# Side-chain changes in a minibinder against a bacterial MarR family regulator

A phenylalanine on a loop is the most distinctive residue of this site on a bacterial MarR family transcriptional regulator. The rest of the site is mainly helical, with aromatic and aliphatic side chains interspersed with arginines. The starting binder has 67 residues in three helices.

Target sequence: MCFAVYAAAHAFGRAYRNLLGRHELTYPQYLVLLVLWEQDGLSVKEIGNRLFLDSGTLTPLLKRLEASGRVRRARDRVDERQVSIFLTPAGEALRGELACIPDEAGGLTGLDVQGRKDLLHDLVTLRLGLQAGLIPE

Starting binder: SPLTDEQKALIILMLALYIVDKAKESGNPRETFERFLREEGPKFVGPEGQATLAAAKVLFKIWEENQ

The two are predicted to dock like this:
């Protein structure tokens, strides 16, 4: 059980790393783009909320995406203290280039949408068993 | 807008793997992982953030036990 769960997660992660590496993207950078492809022009806080992260964690990540020309930061015209994140044409073009990644990773690993949900469930279930004295907090 | 369960699972798994891979790629994986949990762990918010940290802990522990 434990090793099989790890092996599945590792294979899934390697597939994504290989596919994203072709575009010089890390996992968190891809997740930011995924959020913006769903809804462009979000604030740093709104992006963080969707990624379950404090906005402070995102700032260095967003600076790297901006430096690589995939996003731009713009002040809100009404409230200049608010900064929104927008896809550039290059960031938008990546949507089409990366649209197949979830299906490709699923095909390579056997972890389609349901398989990914099952894997997460197994990790949480295993945590509860292991936390009964095995894995420190 | 609310995330679907599918979107949450993808985000949680990818973030957990990212955390673990960063630690495994360091010169001192256990110290790096423990420092991350101490310094960045509080920045993971809500039940999904907790699930991300939990998944990362399980994955790291299994990897470490198989070294």
């Amino acid at each position: 059980m434990c090793f099989a769960v790890y092996a599945a997660a590792h294979a899934f992660g390697r597939a994504y790393r290989n596919l994203l590496g072709r575009h010089e993207l890390t996992y968190p950078q891809y997740l930011v783009l995924l959020v913006l492809w769903e809804q462009d022009g979000l604030s740093v806080k709104e992006i963080g909320n969707r990624l379950f992260l404090d906005s402070g964690t995102l700032t260095p990540l967003l600076k790297r995406l901006e430096a690589s020309g995939r996003v731009r930061r713009a002040r809100d015209r009404v409230d200049e203290r608010q900064v929104s994140i927008f896809l550039t044409p290059a960031g938008e073009a990546l949507r089409g280039e990366l649209a197949c990644i979830p299906d490709e990773a699923g095909g390579l690993t056997g972890l389609d949408v349901q398989g990914r949900k099952d894997l997460l469930h197994d990790l949480v279930t295993l945590r509860l068993g292991l936390q009964a004295g095995l894995i420190p907090e | 807008s609310p995330l679907t369960d599918e979107q949450k699972a993808l985000i949680i798994l990818m973030l957990a793997l990212y955390i673990v891979d960063k630690a495994k790629e360091s010169g001192n994986p256990r110290e790096t992982f423990e420092r991350f949990l101490r310094e960045e762990g509080p920045k993971f918010v809500g039940p999904e953030g907790q699930a991300t940290l939990a998944a990362a802990k399980v994955l790291f522990k299994i990897w470490e036990e198989n070294q």

All structures and binding outcomes here are computed, and none is measured. Each candidate is compared with the working design, the best so far, and every change refers to a binder position.

## 1. E25D

E25D is predicted to be neutral and is not kept. The shorter acid in helix 1 loses the salt bridge to target R17, while binder L17 gains packing on target F12 and binder K24 a hydrogen bond to target H10. The bridge is either dispensable or offset by these gains.

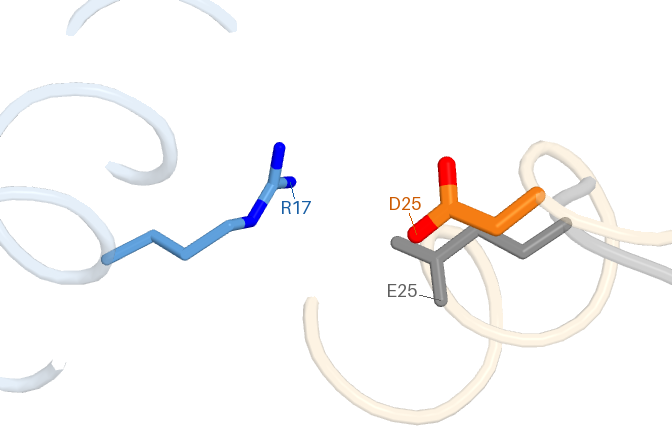
E25D beside target R17, with the old side chain gray, the new one orange and target residues blue. Dashes in these pictures mark polar contacts in a single prediction; some don't hold up in repeat predictions, and the text doesn't count them.

## 2. E48L

With E48L, the binder is predicted to bind worse. The helix 3 glutamate packs on target F52, whereas the leucine variant cannot be placed with confidence. An aromatic neighbor apparently does not guarantee that a hydrophobic replacement helps.

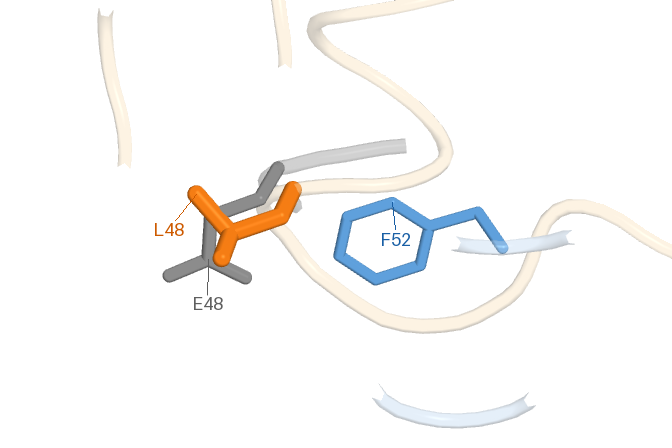
E48L and target F52.

## 3. K57W

K57W is superior by the score and becomes the working design. The helix 3 lysine gives up a salt bridge to target E137, and tryptophan packs instead on target R127, L130 and Q131. Its broad ring probably gains by covering the leucine and the aliphatic stems of the polar residues. Binder M14 and L17 also reach target F12.

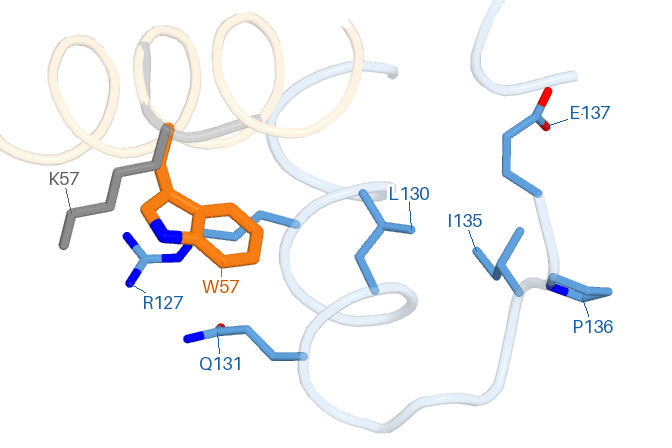
K57W with target R127, L130, Q131 and E137.

## 4. F44H

F44H is predicted to be strongly deleterious. The phenylalanine, in the loop after helix 2, packs on target L53; with histidine, no reliable binding arrangement emerges. In these surroundings, the smaller, more polar ring may be a poor partner for the leucine.

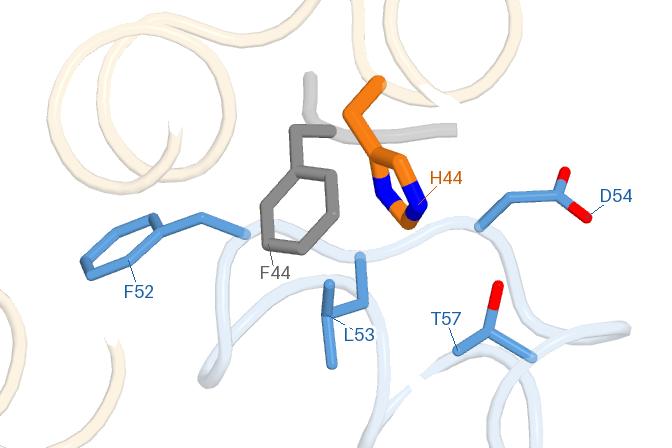
F44H laid onto the earlier design's pose, near target F52, L53, D54 and T57.

## 5. V45A

The V45A candidate is inferior by the score. This loop valine makes a backbone hydrogen bond with target F52 and packs on target F52 and L53, while alanine only grazes F52. The larger side chain probably helps hold the two loops together.

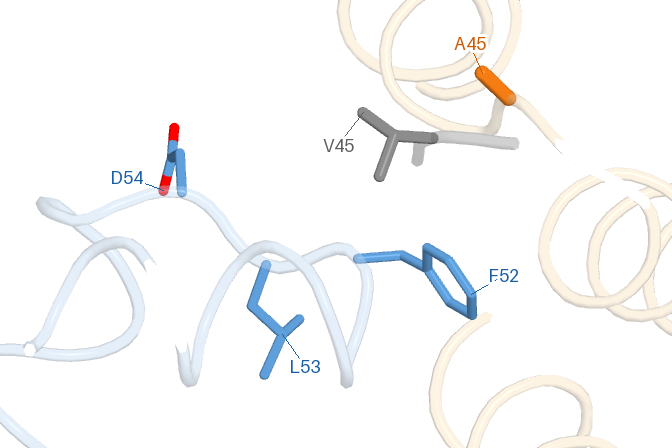
V45A with target F52, L53 and D54.

## 6. E6L+E40R+E48P+L59R

The combination E6L+E40R+E48P+L59R is predicted to bind far worse, and its placement is uncertain. It removes binder E6's salt bridge to target R116, replaces a marginal contact with target T57, and introduces proline into helix 3. It also puts a charge where binder L59 packs on target Y6, A9 and L123. Several of these could contribute, and none is isolated.

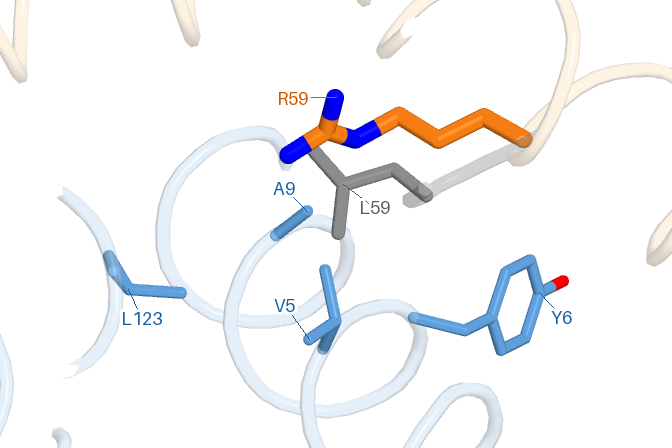
L59R among target V5, Y6, A9 and L123.

## 7. E6S+L10E+L13Y+K43M

Together, E6S+L10E+L13Y+K43M are predicted to be deleterious. The salt bridge to target R116 passes from position 6 to position 10, which gives up packing on target F12 and Y16. Binder Y13 hydrogen-bonds to the backbone of target A9 but no longer packs on target R116 or L120, while binder M43 keeps the backbone bond to target D54. The new polar contacts may not repay the lost nonpolar ones.

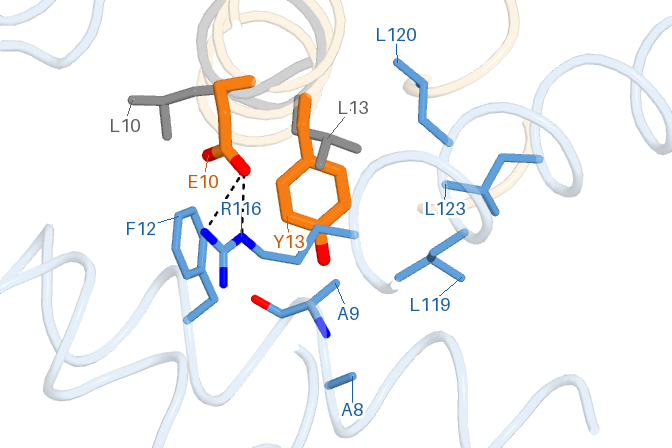
L13Y and L10E near target A9, F12, R116, L119, L120 and L123.

## 8. K8R+V45T+V58I+Q67S

The score is essentially unchanged by K8R+V45T+V58I+Q67S, so the working design stands. Binder R8 still packs on target F52, and I58 keeps valine's contacts with target L123, L126 and R127. Binder T45, branched like valine, trades packing for an additional hydrogen bond to the backbone of target F52. Position 67 has no steady contact either way.

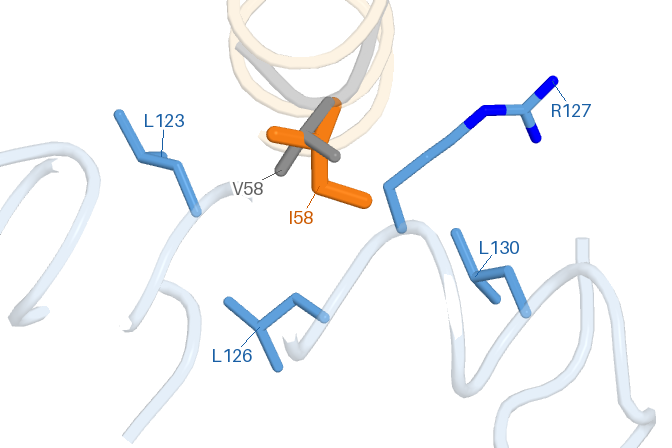
V58I with target L123, L126, R127 and L130.

## 9. L59Q

L59Q alone is far inferior by the score. The helix 3 leucine sits against target Y6, A9 and L123, and the glutamine variant finds no dependable fit. Together with the earlier arginine, this suggests that the patch needs a nonpolar side chain.

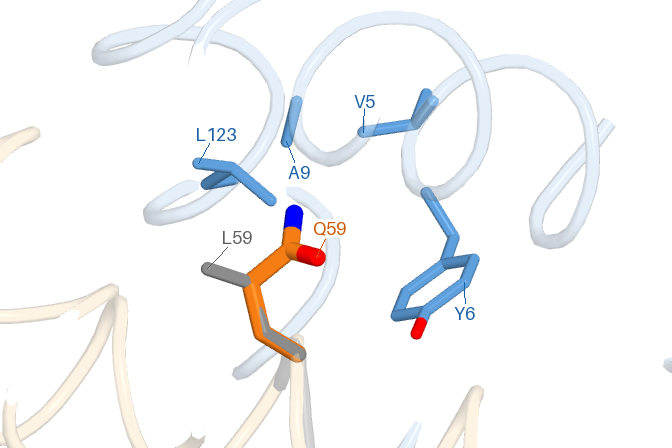
L59Q laid onto the earlier design's pose, among target V5, Y6, A9 and L123.

## 10. I12Y+L13E+M14W+K43F

Predicted binding is much worse with I12Y+L13E+M14W+K43F, and the complex is not modelled with confidence. Binder I12 spans target F52 and L120, L13 lies on target F12, R116, L119 and L120, and M14 meets a largely aromatic cluster. Added bulk and a charge plausibly disrupt this face of helix 1, although the replacement of binder K43 beside target D54 may also matter.

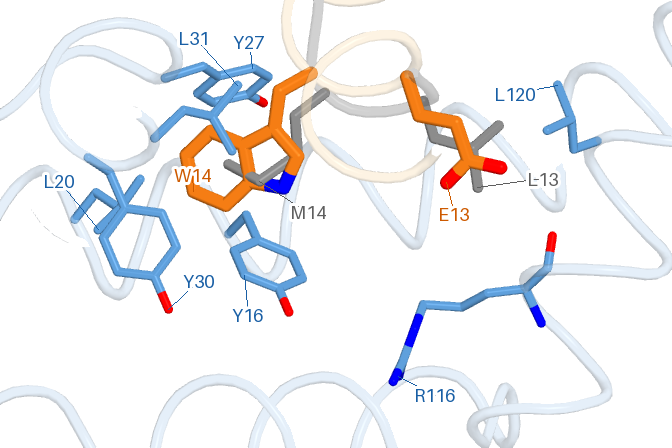
M14W and L13E laid onto the earlier design's pose, near target Y16, Y27, Y30, L31, R116 and L120.

## 11. M14P

M14P is predicted to bind far worse. Methionine reaches target F12, Y16, Y27, Y30 and L31, and the proline variant has no well-defined position on the target. Proline lacks both that reach and a backbone amide hydrogen, so lost packing and a distorted helix 1 are both likely.

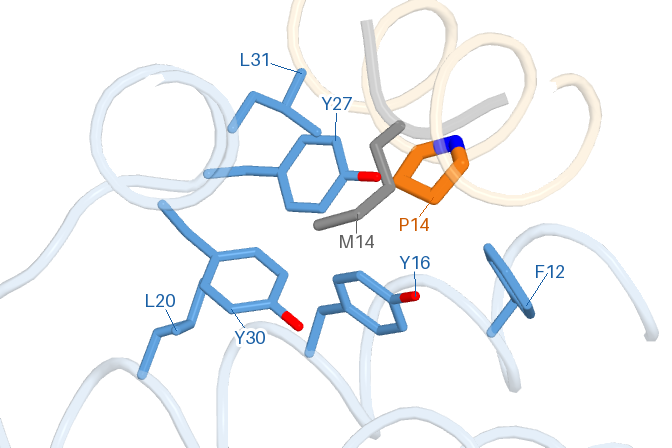
M14P with target F12, Y16, Y27, Y30 and L31.

## 12. L17M+E40H+A54Q+W57E

The candidate carrying L17M+E40H+A54Q+W57E is inferior by the score. Binder M17 keeps target A9 but exchanges target F12 and Y27 for H10, and E57 loses all of the tryptophan's packing. Binder Q54 still meets target R127, while H40 makes no steady contact. The losses at 17 and 57 are the likeliest causes.

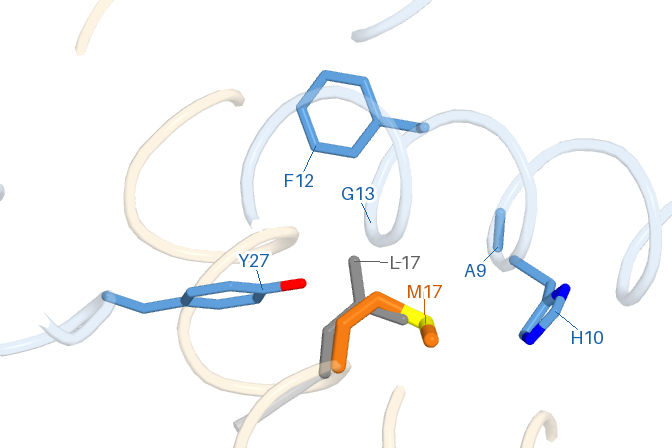
L17M near target A9, H10, F12 and Y27.

## 13. L10I+L13R+L17V+E40K

L10I+L13R+L17V+E40K is predicted to be strongly deleterious, leaving the binding mode unresolved. All three helix 1 leucines touch target F12, whereas binder E40 only brushes target T57. Arginine beside target R116, L119 and L120 may be repelled or poorly solvated, and isoleucine and valine favor a helix less than leucine does.

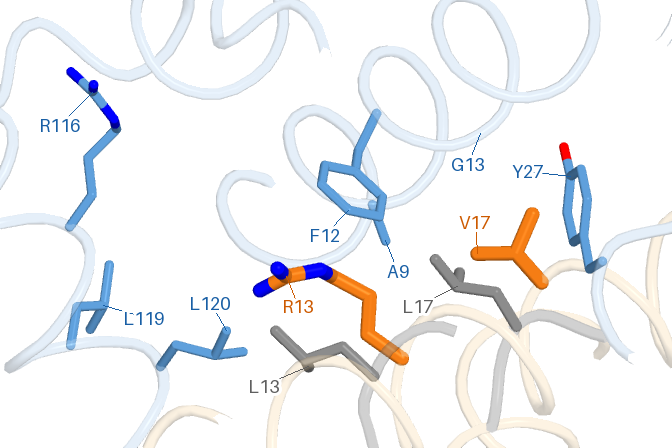
L13R and L17V near target A9, F12, Y27, R116, L119 and L120.

## 14. Q7K

Q7K is far superior by the score and is carried forward. Both side chains, early in helix 1, make only slight contact with target E38, while binder A9 and L10 gain packing on target R116. Attraction between lysine and glutamate may help, but the contacts do not explain so large a gain.

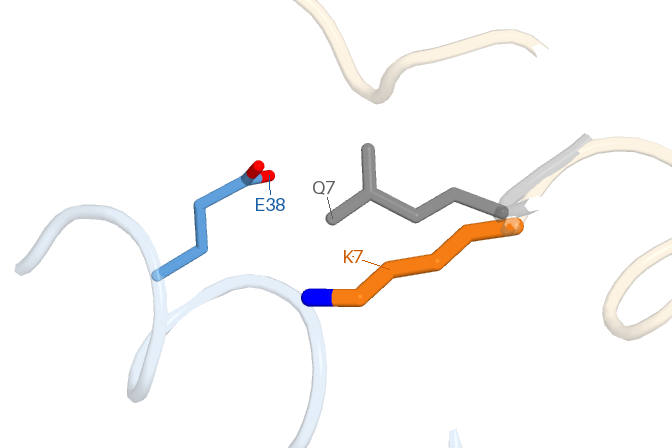
Q7K and target E38.

## 15. L17F

With L17F, the design is predicted to bind far worse. Phenylalanine keeps leucine's contacts with target A9, F12 and Y27 and adds G13. Elsewhere, binder M14 loses target F12, W57 loses target Q131 and L59 loses target A9, although binder K43 and V45 gain loop contacts. The larger ring may shift the binder out of its fit.

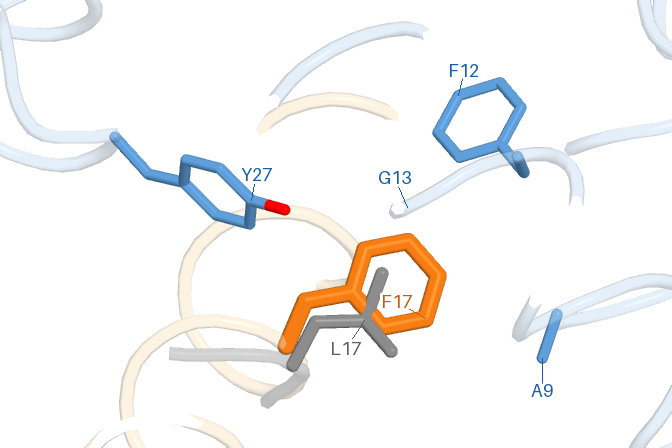
L17F against target A9, F12, G13 and Y27.

## 16. S1I+W57F+V58N+I62Y

The set S1I+W57F+V58N+I62Y is far inferior by the score. Binder F57 makes no steady contact, and N58 leaves target L123, L126 and R127 for Y6. Binder Y62 trades target C2 for F3 and H10, position 1 loses its faint contacts, and helix 1 loses some packing on target R116 and F12. Helix 3 appears to lose its hold around target R127, though no single change is isolated.

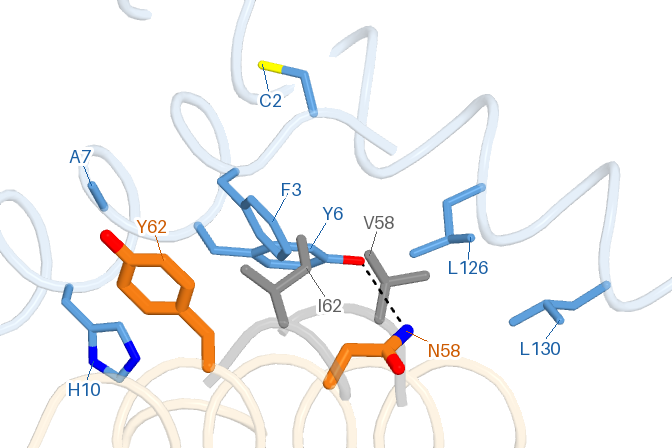
V58N and I62Y near target C2, F3, Y6, H10, L126 and L130.

## 17. L3K+K8Y+K24A+N66E

L3K+K8Y+K24A+N66E is predicted to bind worse. Binder K3 loses leucine's packing on target E38 and R50, while Y8 stays on target F52. Positions 24 and 66 have little contact before or after. Binder L59 also loses target Y6 and A9, so the cost may extend beyond the changed residues.

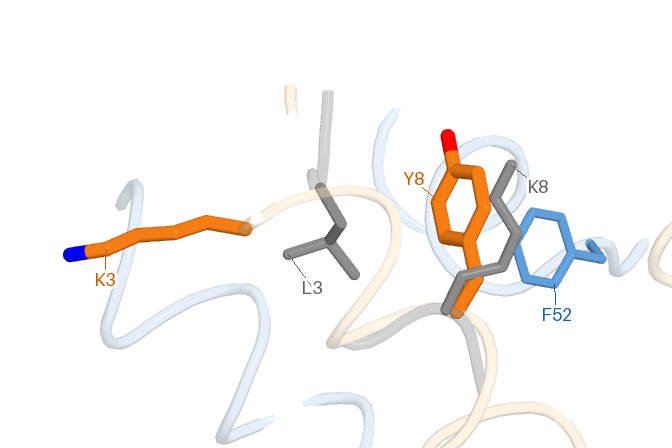
L3K and K8Y beside target F52, with the old binder laid onto the new pose.

## 18. K22Q+K24T+K43H+F44H

K22Q+K24T+K43H+F44H is predicted to be beneficial and becomes the working design. Binder H43 keeps the backbone bond to target D54, adds another hydrogen bond to it, and packs on target D54 and G56. Binder H44 retains target L53, which binder L15 now also reaches; Q22 and T24 have no steady contacts. F44H scored far worse alone in an earlier background, so its effect evidently depends on context. The neighboring H43 may compensate, but no variant isolates it.

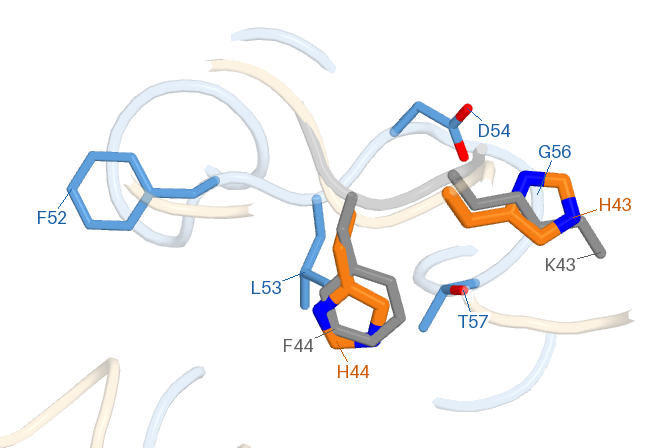
K43H and F44H with target F52, L53, D54, G56 and T57.

## What the predictions favor

The last candidate is the best overall. It carries Q7K+K22Q+K24T+K43H+F44H+K57W, has a confidently modelled interface, and is predicted to bind far better than the start.

Final binder: SPLTDEKKALIILMLALYIVDQATESGNPRETFERFLREEGPHHVGPEGQATLAAAWVLFKIWEENQ

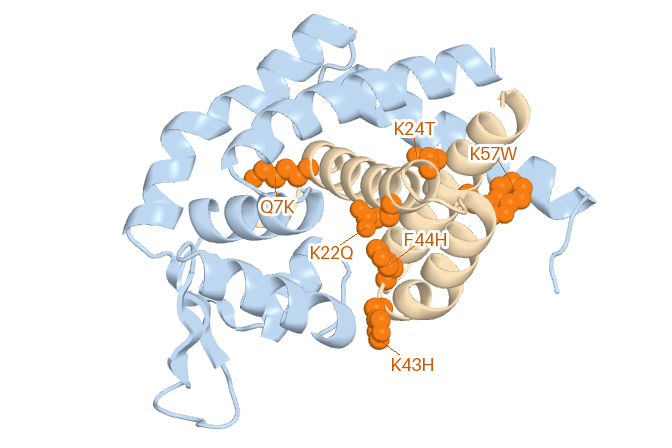
The final complex, with the target pale blue, the binder pale orange and side chains that differ from the start as orange spheres.

On binder helix 1, the predictions favor nonpolar L10, L13, M14 and L17 against the surface formed by target F12, Y27, L31 and L120. They also favor lysine at 7, which forms a salt bridge with target E38 in the final model.

Along the target's F52–D54 loop, they favor backbone hydrogen bonds from binder positions 43 and 45, with a branched side chain at 45. Histidine at 44 is supported only in the final combination, alongside H43. On helix 3, they favor glutamate over leucine at 48, tryptophan at 57 against target R127 and L130, an aliphatic residue at 58, and leucine at 59 against target Y6, A9 and L123.

The predictions argue against proline at 14, phenylalanine at 17, alanine at 45 and polar residues at 59. Charges at 10 and 13 also look unfavorable, although that evidence comes only from combined changes.